The target was a DUF2187 domain-containing protein from Lactobacillaceae, possibly just one domain of it.

Target sequence: MSELIPQECDVVILKTGERVGLMDQLDETHFLPDYGVETPEQEEKTMAMMPISIDDIEKVVYRPKGTLK

The site combined strands, loops and a helical stretch, with methionines lying among acidic residues. The binder was a 77-residue minibinder that met it with two helices.

Starting design: SLRRMHEDRLRMLNEDHDFTKQLWQEAFARVEADGGRSAADRAELQMYTDIAKRLKIEIMRVYRELDEIEAAEAANH

Predicted complex (target, then binder):
């Protein structure tokens, strides 16, 4: 029906099946993914992840309301 | 004031973050131009990636601190 275009703060499923947040948008088609940054384990995993392309994203599964910005 | 200090911090972080994204984009273009064959270019891209991550994490933290300040101020009206 409708497909959301991925944007910062979305939670997405990657084509690998992995579920990640889009912490930051680096350019029109690249994002910094995250697993959260509230615990040391989450931050470590987030810092280890490579930037992803919009083409790596299968779908948007959650878009938060009342974003910080 | 505490609020003003956080707002100034946020402004500085956002400026650094915007500039880092410019550098990231330029580094990415260099890596793409030679098909990723230069180890030095890949290392530079990784460096800006790491910097952007740290800046964004800190920006998110300052926003949470501002939310706490606003909640405390509302409670003390």
């Amino acid at each position: 029906m409708s497909e959301l275009i991925p944007q910062e703060c979305d939670v997405v499923i990657l084509k690998t099946g992995e579920r990640v947040g889009l912490m930051d948008q680096l350019d029109e088609t690249h994002f910094l993914p995250d697993y959260g940054v509230e615990t040391p384990e989450q931050e470590e995993k987030t810092m280890a992840m490579m930037p992803i392309s919009i083409d790596d994203i299968e779908k948007v599964v959650y878009r938060p309301k009342g974003t910080l910005k | 004031s505490l609020r003003r200090m956080h707002e100034d911090r946020l402004r500085m972080l956002n400026e650094d973050h915007d500039f880092t994204k410019q550098l990231w984009q330029e580094a990415f273009a260099r890596v793409e131009a030679d098909g990723g064959r230069s180890a030095a270019d890949r290392a530079e891209l990784q460096m800006y990636t790491d910097i952007a991550k740290r800046l964004k994490i800190e920006i998110m933290r300052v926003y949470r601190e501002l939310d706490e300040i606003e909640a405390a101020e509302a409670a003390n009206h």

All structures and effects on binding were computed, not measured. Each mutant was made from, and compared with, the working design, meaning the best so far.

## Mutant 1: Q25A/F28G/Q46R

In helix 1, binder Q25 hydrogen-bonded to the target's L26 backbone and touched D27, while F28 lay against target H30. In helix 2, Q46 grazed target M50. The swaps were predicted to stabilize the complex and were carried forward.

A25 and G28 made no lasting contact, and R46 hydrogen-bonded to the target's M47 backbone. The binder shifted: its W24 gained target D24 and L32, its D50 reached target M47, and its K21 lost its contacts. This reseating may explain the gain.

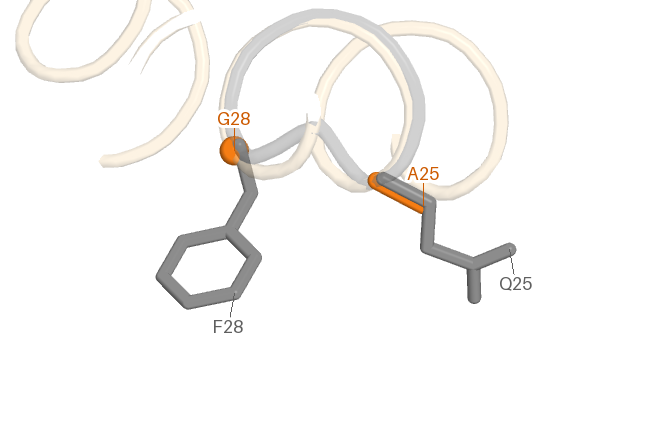
Q25A and F28G, with the old binder laid onto the new pose, old side chains gray and new ones orange; target residues, blue elsewhere, are too distant to draw. Only one of the repeated predictions is pictured each time, with dashes for its possible hydrogen bonds; a bond that most other predictions lack is treated as absent in the text.

## Mutant 2: H17T/I57L

Binder H17, in helix 1, hydrogen-bonded to target D24, and I57, in helix 2, rested against target M23 and D34. This pair was predicted to destabilize the complex greatly.

No reliable binding arrangement emerged. Threonine may have been too short to reach the aspartate, or leucine's different branching may have fitted poorly.

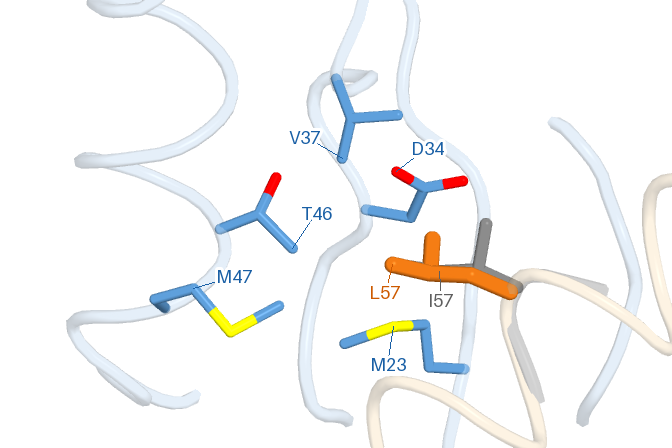
I57L with target M23, D34, V37, T46 and M47.

## Mutant 3: D50F/I57K

Along helix 2, binder D50 touched target M47, and I57 touched target M23 and D34. Strong destabilization was predicted.

F50 still met the methionine, while K57 formed a salt bridge with target D34 and reached V37 but left M23. Among other changes, binder K21 regained its salt bridge and R54 lost its own to target E43. The new charge pairs probably could not repay the disturbed hydrophobic packing.

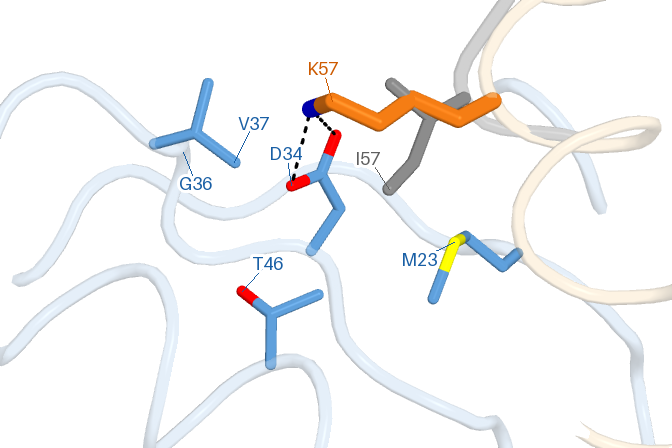
I57K among target M23, D34, G36, V37 and T46.

## Mutant 4: T49I/Y63M

In helix 2, binder T49 lay against target M49, and Y63 against target C9, P64, G66 and T67. Together the swaps were predicted to stabilize the complex, and both entered the working design.

I49 kept the same partner, and M63 kept all but target G66. Binder K21 recovered its salt bridge to target D24, while W24 left target L32. Isoleucine plausibly suited a methionine neighbour better than polar threonine did, and flexible M63 may have settled more easily against the loop, but neither was tested alone.

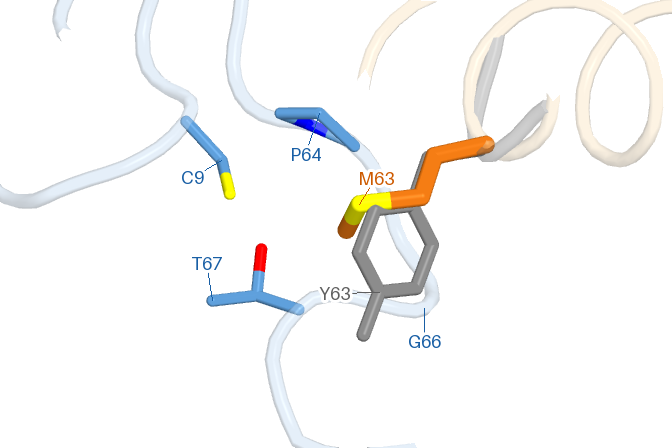
Y63M beside target C9, P64, G66 and T67.

## Mutant 5: A52Y/D67V

Binder A52, in helix 2, brushed target D24. Farther along, D67 hydrogen-bonded to the target's Y62 and K65 backbone and leaned on P64. The prediction was a much less stable complex.

The binder could not be placed with confidence. Valine's side chain cannot form those hydrogen bonds, and tyrosine may have crowded the interface.

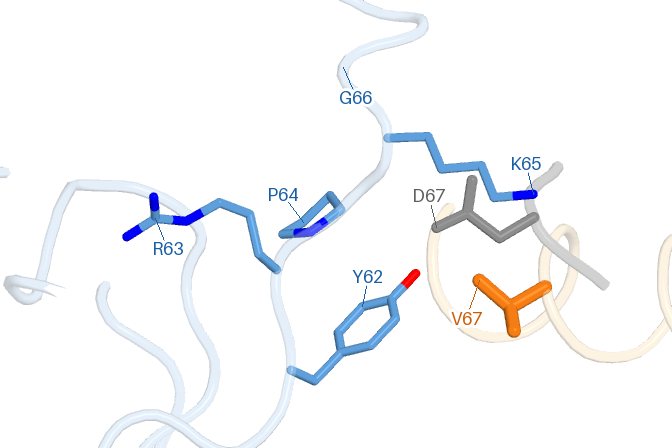
D67V with target residues Y62 through G66.

## Mutant 6: R54V/K56Y/R64M

On helix 2, binder R54 and K56 formed salt bridges with target E43 and E8 and lay against target M47 and M23, respectively. Binder R64 sat near the like-charged target R19. Replacing all three was predicted to destabilize the complex severely.

No dependable pose was found. Losing the salt bridges probably outweighed any relief from repulsion.

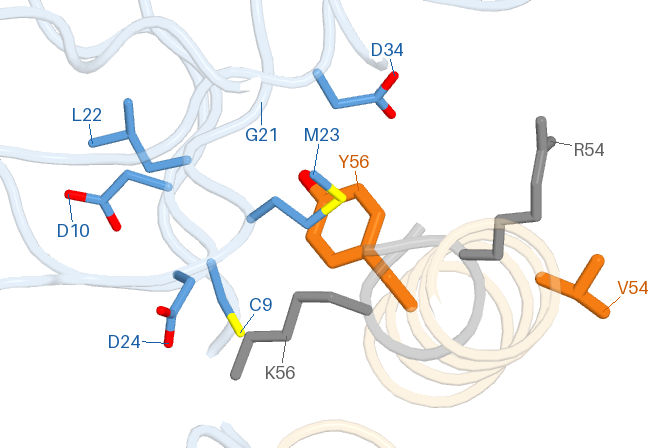
K56Y and R54V, with target residues including C9, D10, M23, D24 and D34.

## Mutant 7: L10Y/M63V

Binder L10, in helix 1, had no steady partner, whereas M63 touched target C9, P64 and T67. The complex was predicted to lose stability.

Y10 reached target L68, but V63 retained only target P64. Valine seemed too short to span the surface that methionine had covered.

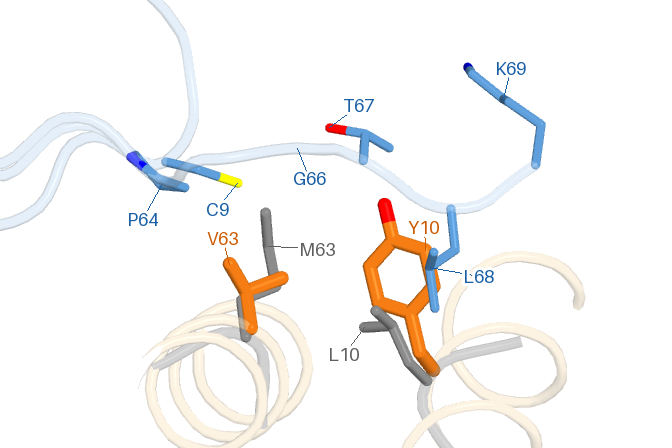
M63V and L10Y with target C9, P64 and G66 through K69.

## Mutant 8: Q22K/D67E/E73L

Binder Q22 in helix 1 and E73 in helix 2 had no persistent contacts; D67 held target Y62, P64 and K65. These swaps were predicted to destabilize the complex.

E67 preserved the hydrogen bonds, and K22 and L73 stayed unengaged. Binder N14 gained target K69, while M60 lost target M23. That loss may have mattered, but the contacts gave no clear explanation.

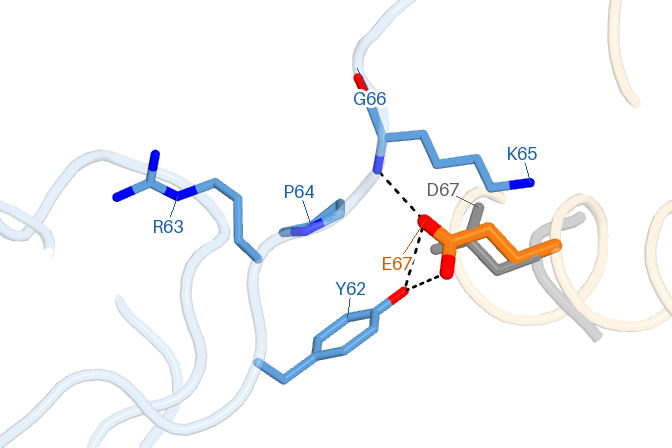
D67E near target Y62, P64 and K65.

## Mutant 9: R46K/D50V/K53L

Binder R46 now only grazed target M47 and A48, and D50 touched M47. Binder K53, mid-helix 2, lay against target M23, L32 and M47 and hydrogen-bonded to the backbone of T46, M47 and A48. A large drop in complex stability was predicted.

K46 and V50 made little or no contact. L53 touched target M23, M47 and M49, without hydrogen bonds. Leucine could likely mimic lysine's hydrocarbon stem, but not the ammonium tip that suits backbone carbonyls.

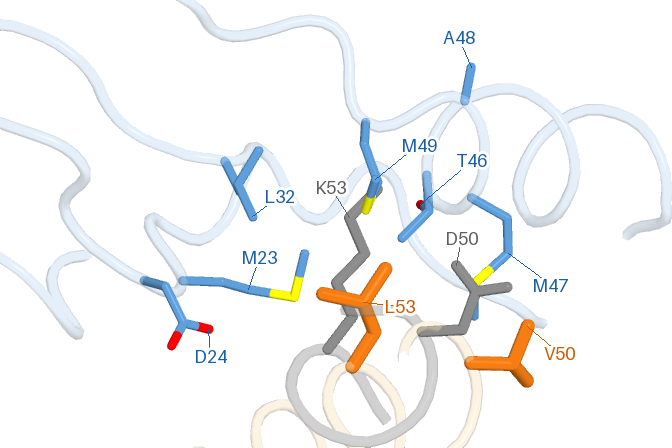
K53L and D50V with target residues including M23, L32 and T46 through M49.

## Mutant 10: H17L/D67E

Binder H17 hydrogen-bonded to target D24, and D67 to target Y62 and the K65 backbone. The combination was predicted to destabilize the complex sharply.

Its pose was uncertain. D67E had appeared in the less damaging mutant 8, so suspicion fell on losing histidine's hydrogen bond, although the differing companion swaps prevented a clean comparison.

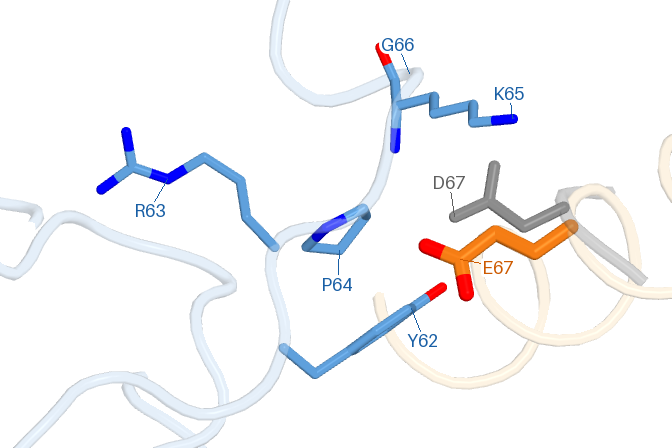
D67E with target Y62 through G66, the mutant laid onto the earlier design's pose.

## Mutant 11: M63E/D67A

Binder M63 covered target C9, P64 and T67, a helical turn from D67 and its bonds to target Y62 and K65. Modelling indicated a heavily destabilized complex.

No trustworthy placement resulted. Glutamate probably brought an unwelcome charge to a largely nonpolar patch, while alanine removed the neighbouring hydrogen bonds.

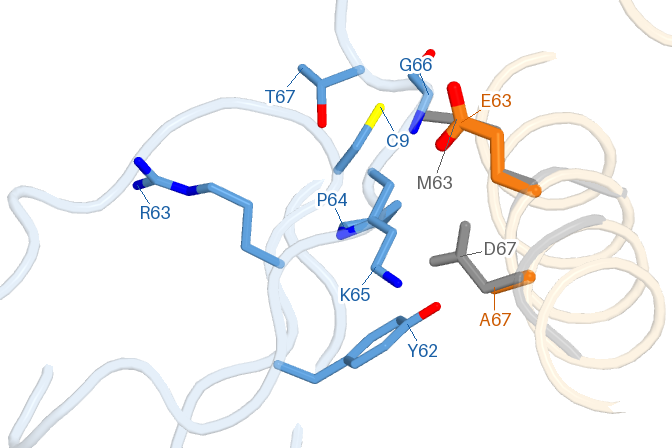
D67A and M63E with target C9 and Y62 through T67, the mutant overlaid on the earlier design's pose.

## Mutant 12: R54D/R61K

Binder R54 paired with target E43 and touched M47; R61, also in helix 2, skimmed target V37. The mutant was predicted to form a far less stable complex.

Its contacts could not be assigned reliably. Charge reversal near target E43 seemed a likelier cause than the conservative R61K.

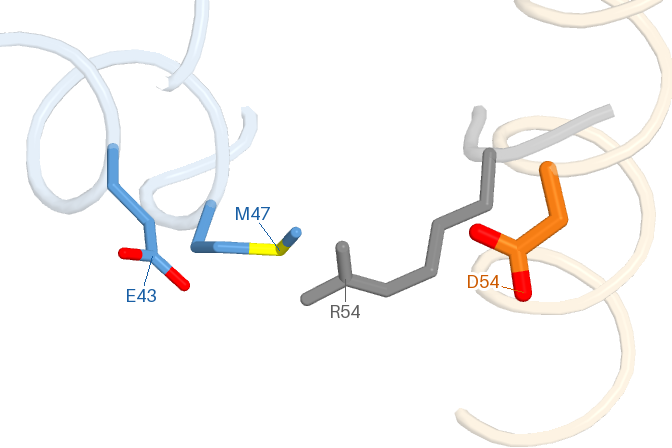
R54D with target E43 and M47.

## Mutant 13: I49W/K56L

Binder I49 rested on target M49, while K56 bridged to target E8 and lay along M23. Here the swaps were predicted to destabilize the complex greatly.

The binding geometry remained unresolved. Leucine could not keep the salt bridge, and tryptophan may have been too bulky; either might account for the result.

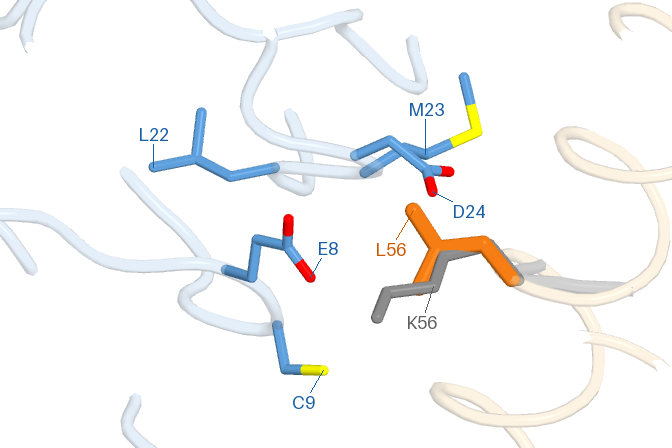
K56L with target E8, C9 and L22 through D24, the mutant laid onto the earlier design's pose.

## Mutant 14: E7D/R64Q

Binder E7, in helix 1, lightly touched target K69, and R64 sat close to target R19. Predicted stability was essentially unchanged, and neither swap was kept.

D7 had no steady contact, and Q64 settled against target Y62. Removing the like-charge pairing apparently brought little, unless the swaps offset each other.

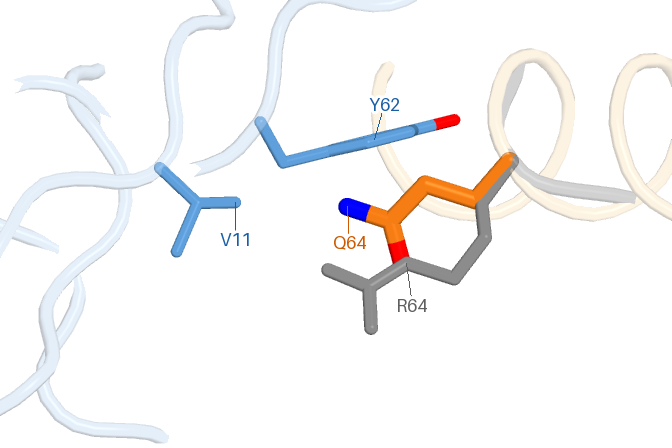
R64Q beside target V11 and Y62.

## Mutant 15: K21I/R54G/E70M

Binder K21 and R54 formed salt bridges with target D24 and E43, and R54 also touched target M47. Binder E70, late in helix 2, brushed target K65. Severe destabilization of the complex was predicted.

I21 scarcely reached the aspartate, G54 and M70 had no lasting partners, and binder M60 lost target M23. The missing salt bridges were a likely cause, and glycine may also have loosened the helix.

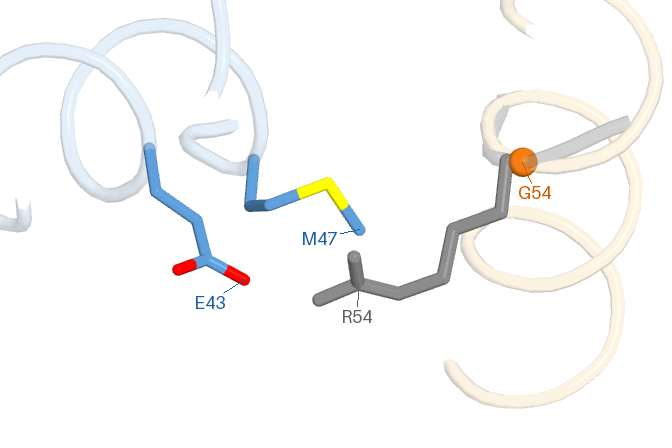
R54G with target E43 and M47.

## Mutant 16: E44R/R46L/D67A

In helix 2, binder E44 had no regular partner, R46 grazed target M47 and A48, and D67 bonded to target Y62 and K65. The trio was predicted to destabilize the complex strongly.

R44 and L46 were unengaged, A67 only brushed target Y62, and binder I57 lost target D34. As in mutants 5 and 11, removing position 67's carboxylate was a plausible cause.

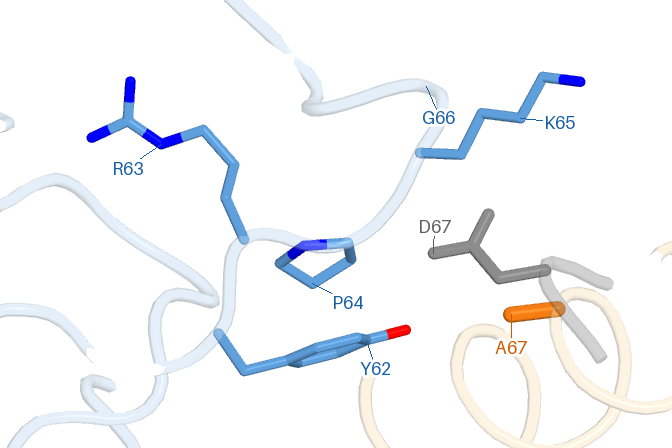
D67A with target Y62 through G66.

## What the target wanted

The best design was mutant 4, carrying Q25A/F28G/Q46R/T49I/Y63M. It was predicted to form a far more stable complex than the starting design, with a confidently modelled interface.

Final design: SLRRMHEDRLRMLNEDHDFTKQLWAEAGARVEADGGRSAADRAELRMYIDIAKRLKIEIMRVMRELDEIEAAEAANH

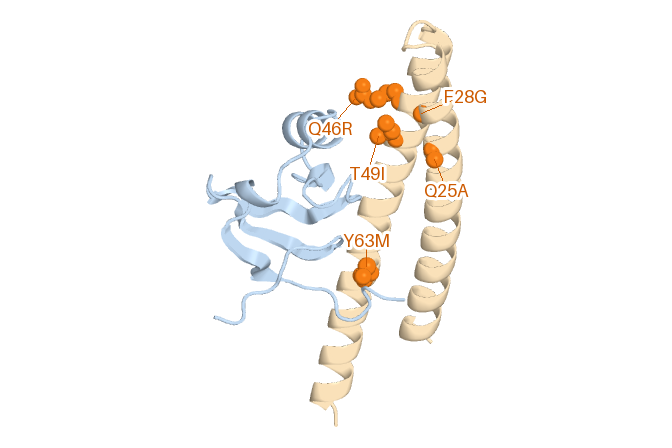
The whole final complex, target pale blue and binder pale orange, with side chains that differ from the start as orange spheres.

Because swaps always came in groups, preferences at single positions remained inferences. The predictions favored nonpolar side chains along binder helix 2: I49 on target M49, I57 and M60 around target M23, and a long, uncharged M63 across target C9, P64 and T67. Among these they favored long basic residues that both packed on methionines and made polar bonds: K53 to the target's T46–A48 backbone, R54 to target E43, and K56 to target E8.

At the flanks, they favored aspartate at binder position 67 for target Y62 and the K65 backbone, and helix 1's hydrogen-bonding H17, basic K21 and aromatic W24 around target D24. Small residues sufficed at binder positions 25 and 28. The predictions argued against putting charge at binder positions 57 or 63, shortening 63 to valine, reversing the charge at 54, or trading the interface's salt bridges and hydrogen bonds for hydrophobic contact alone.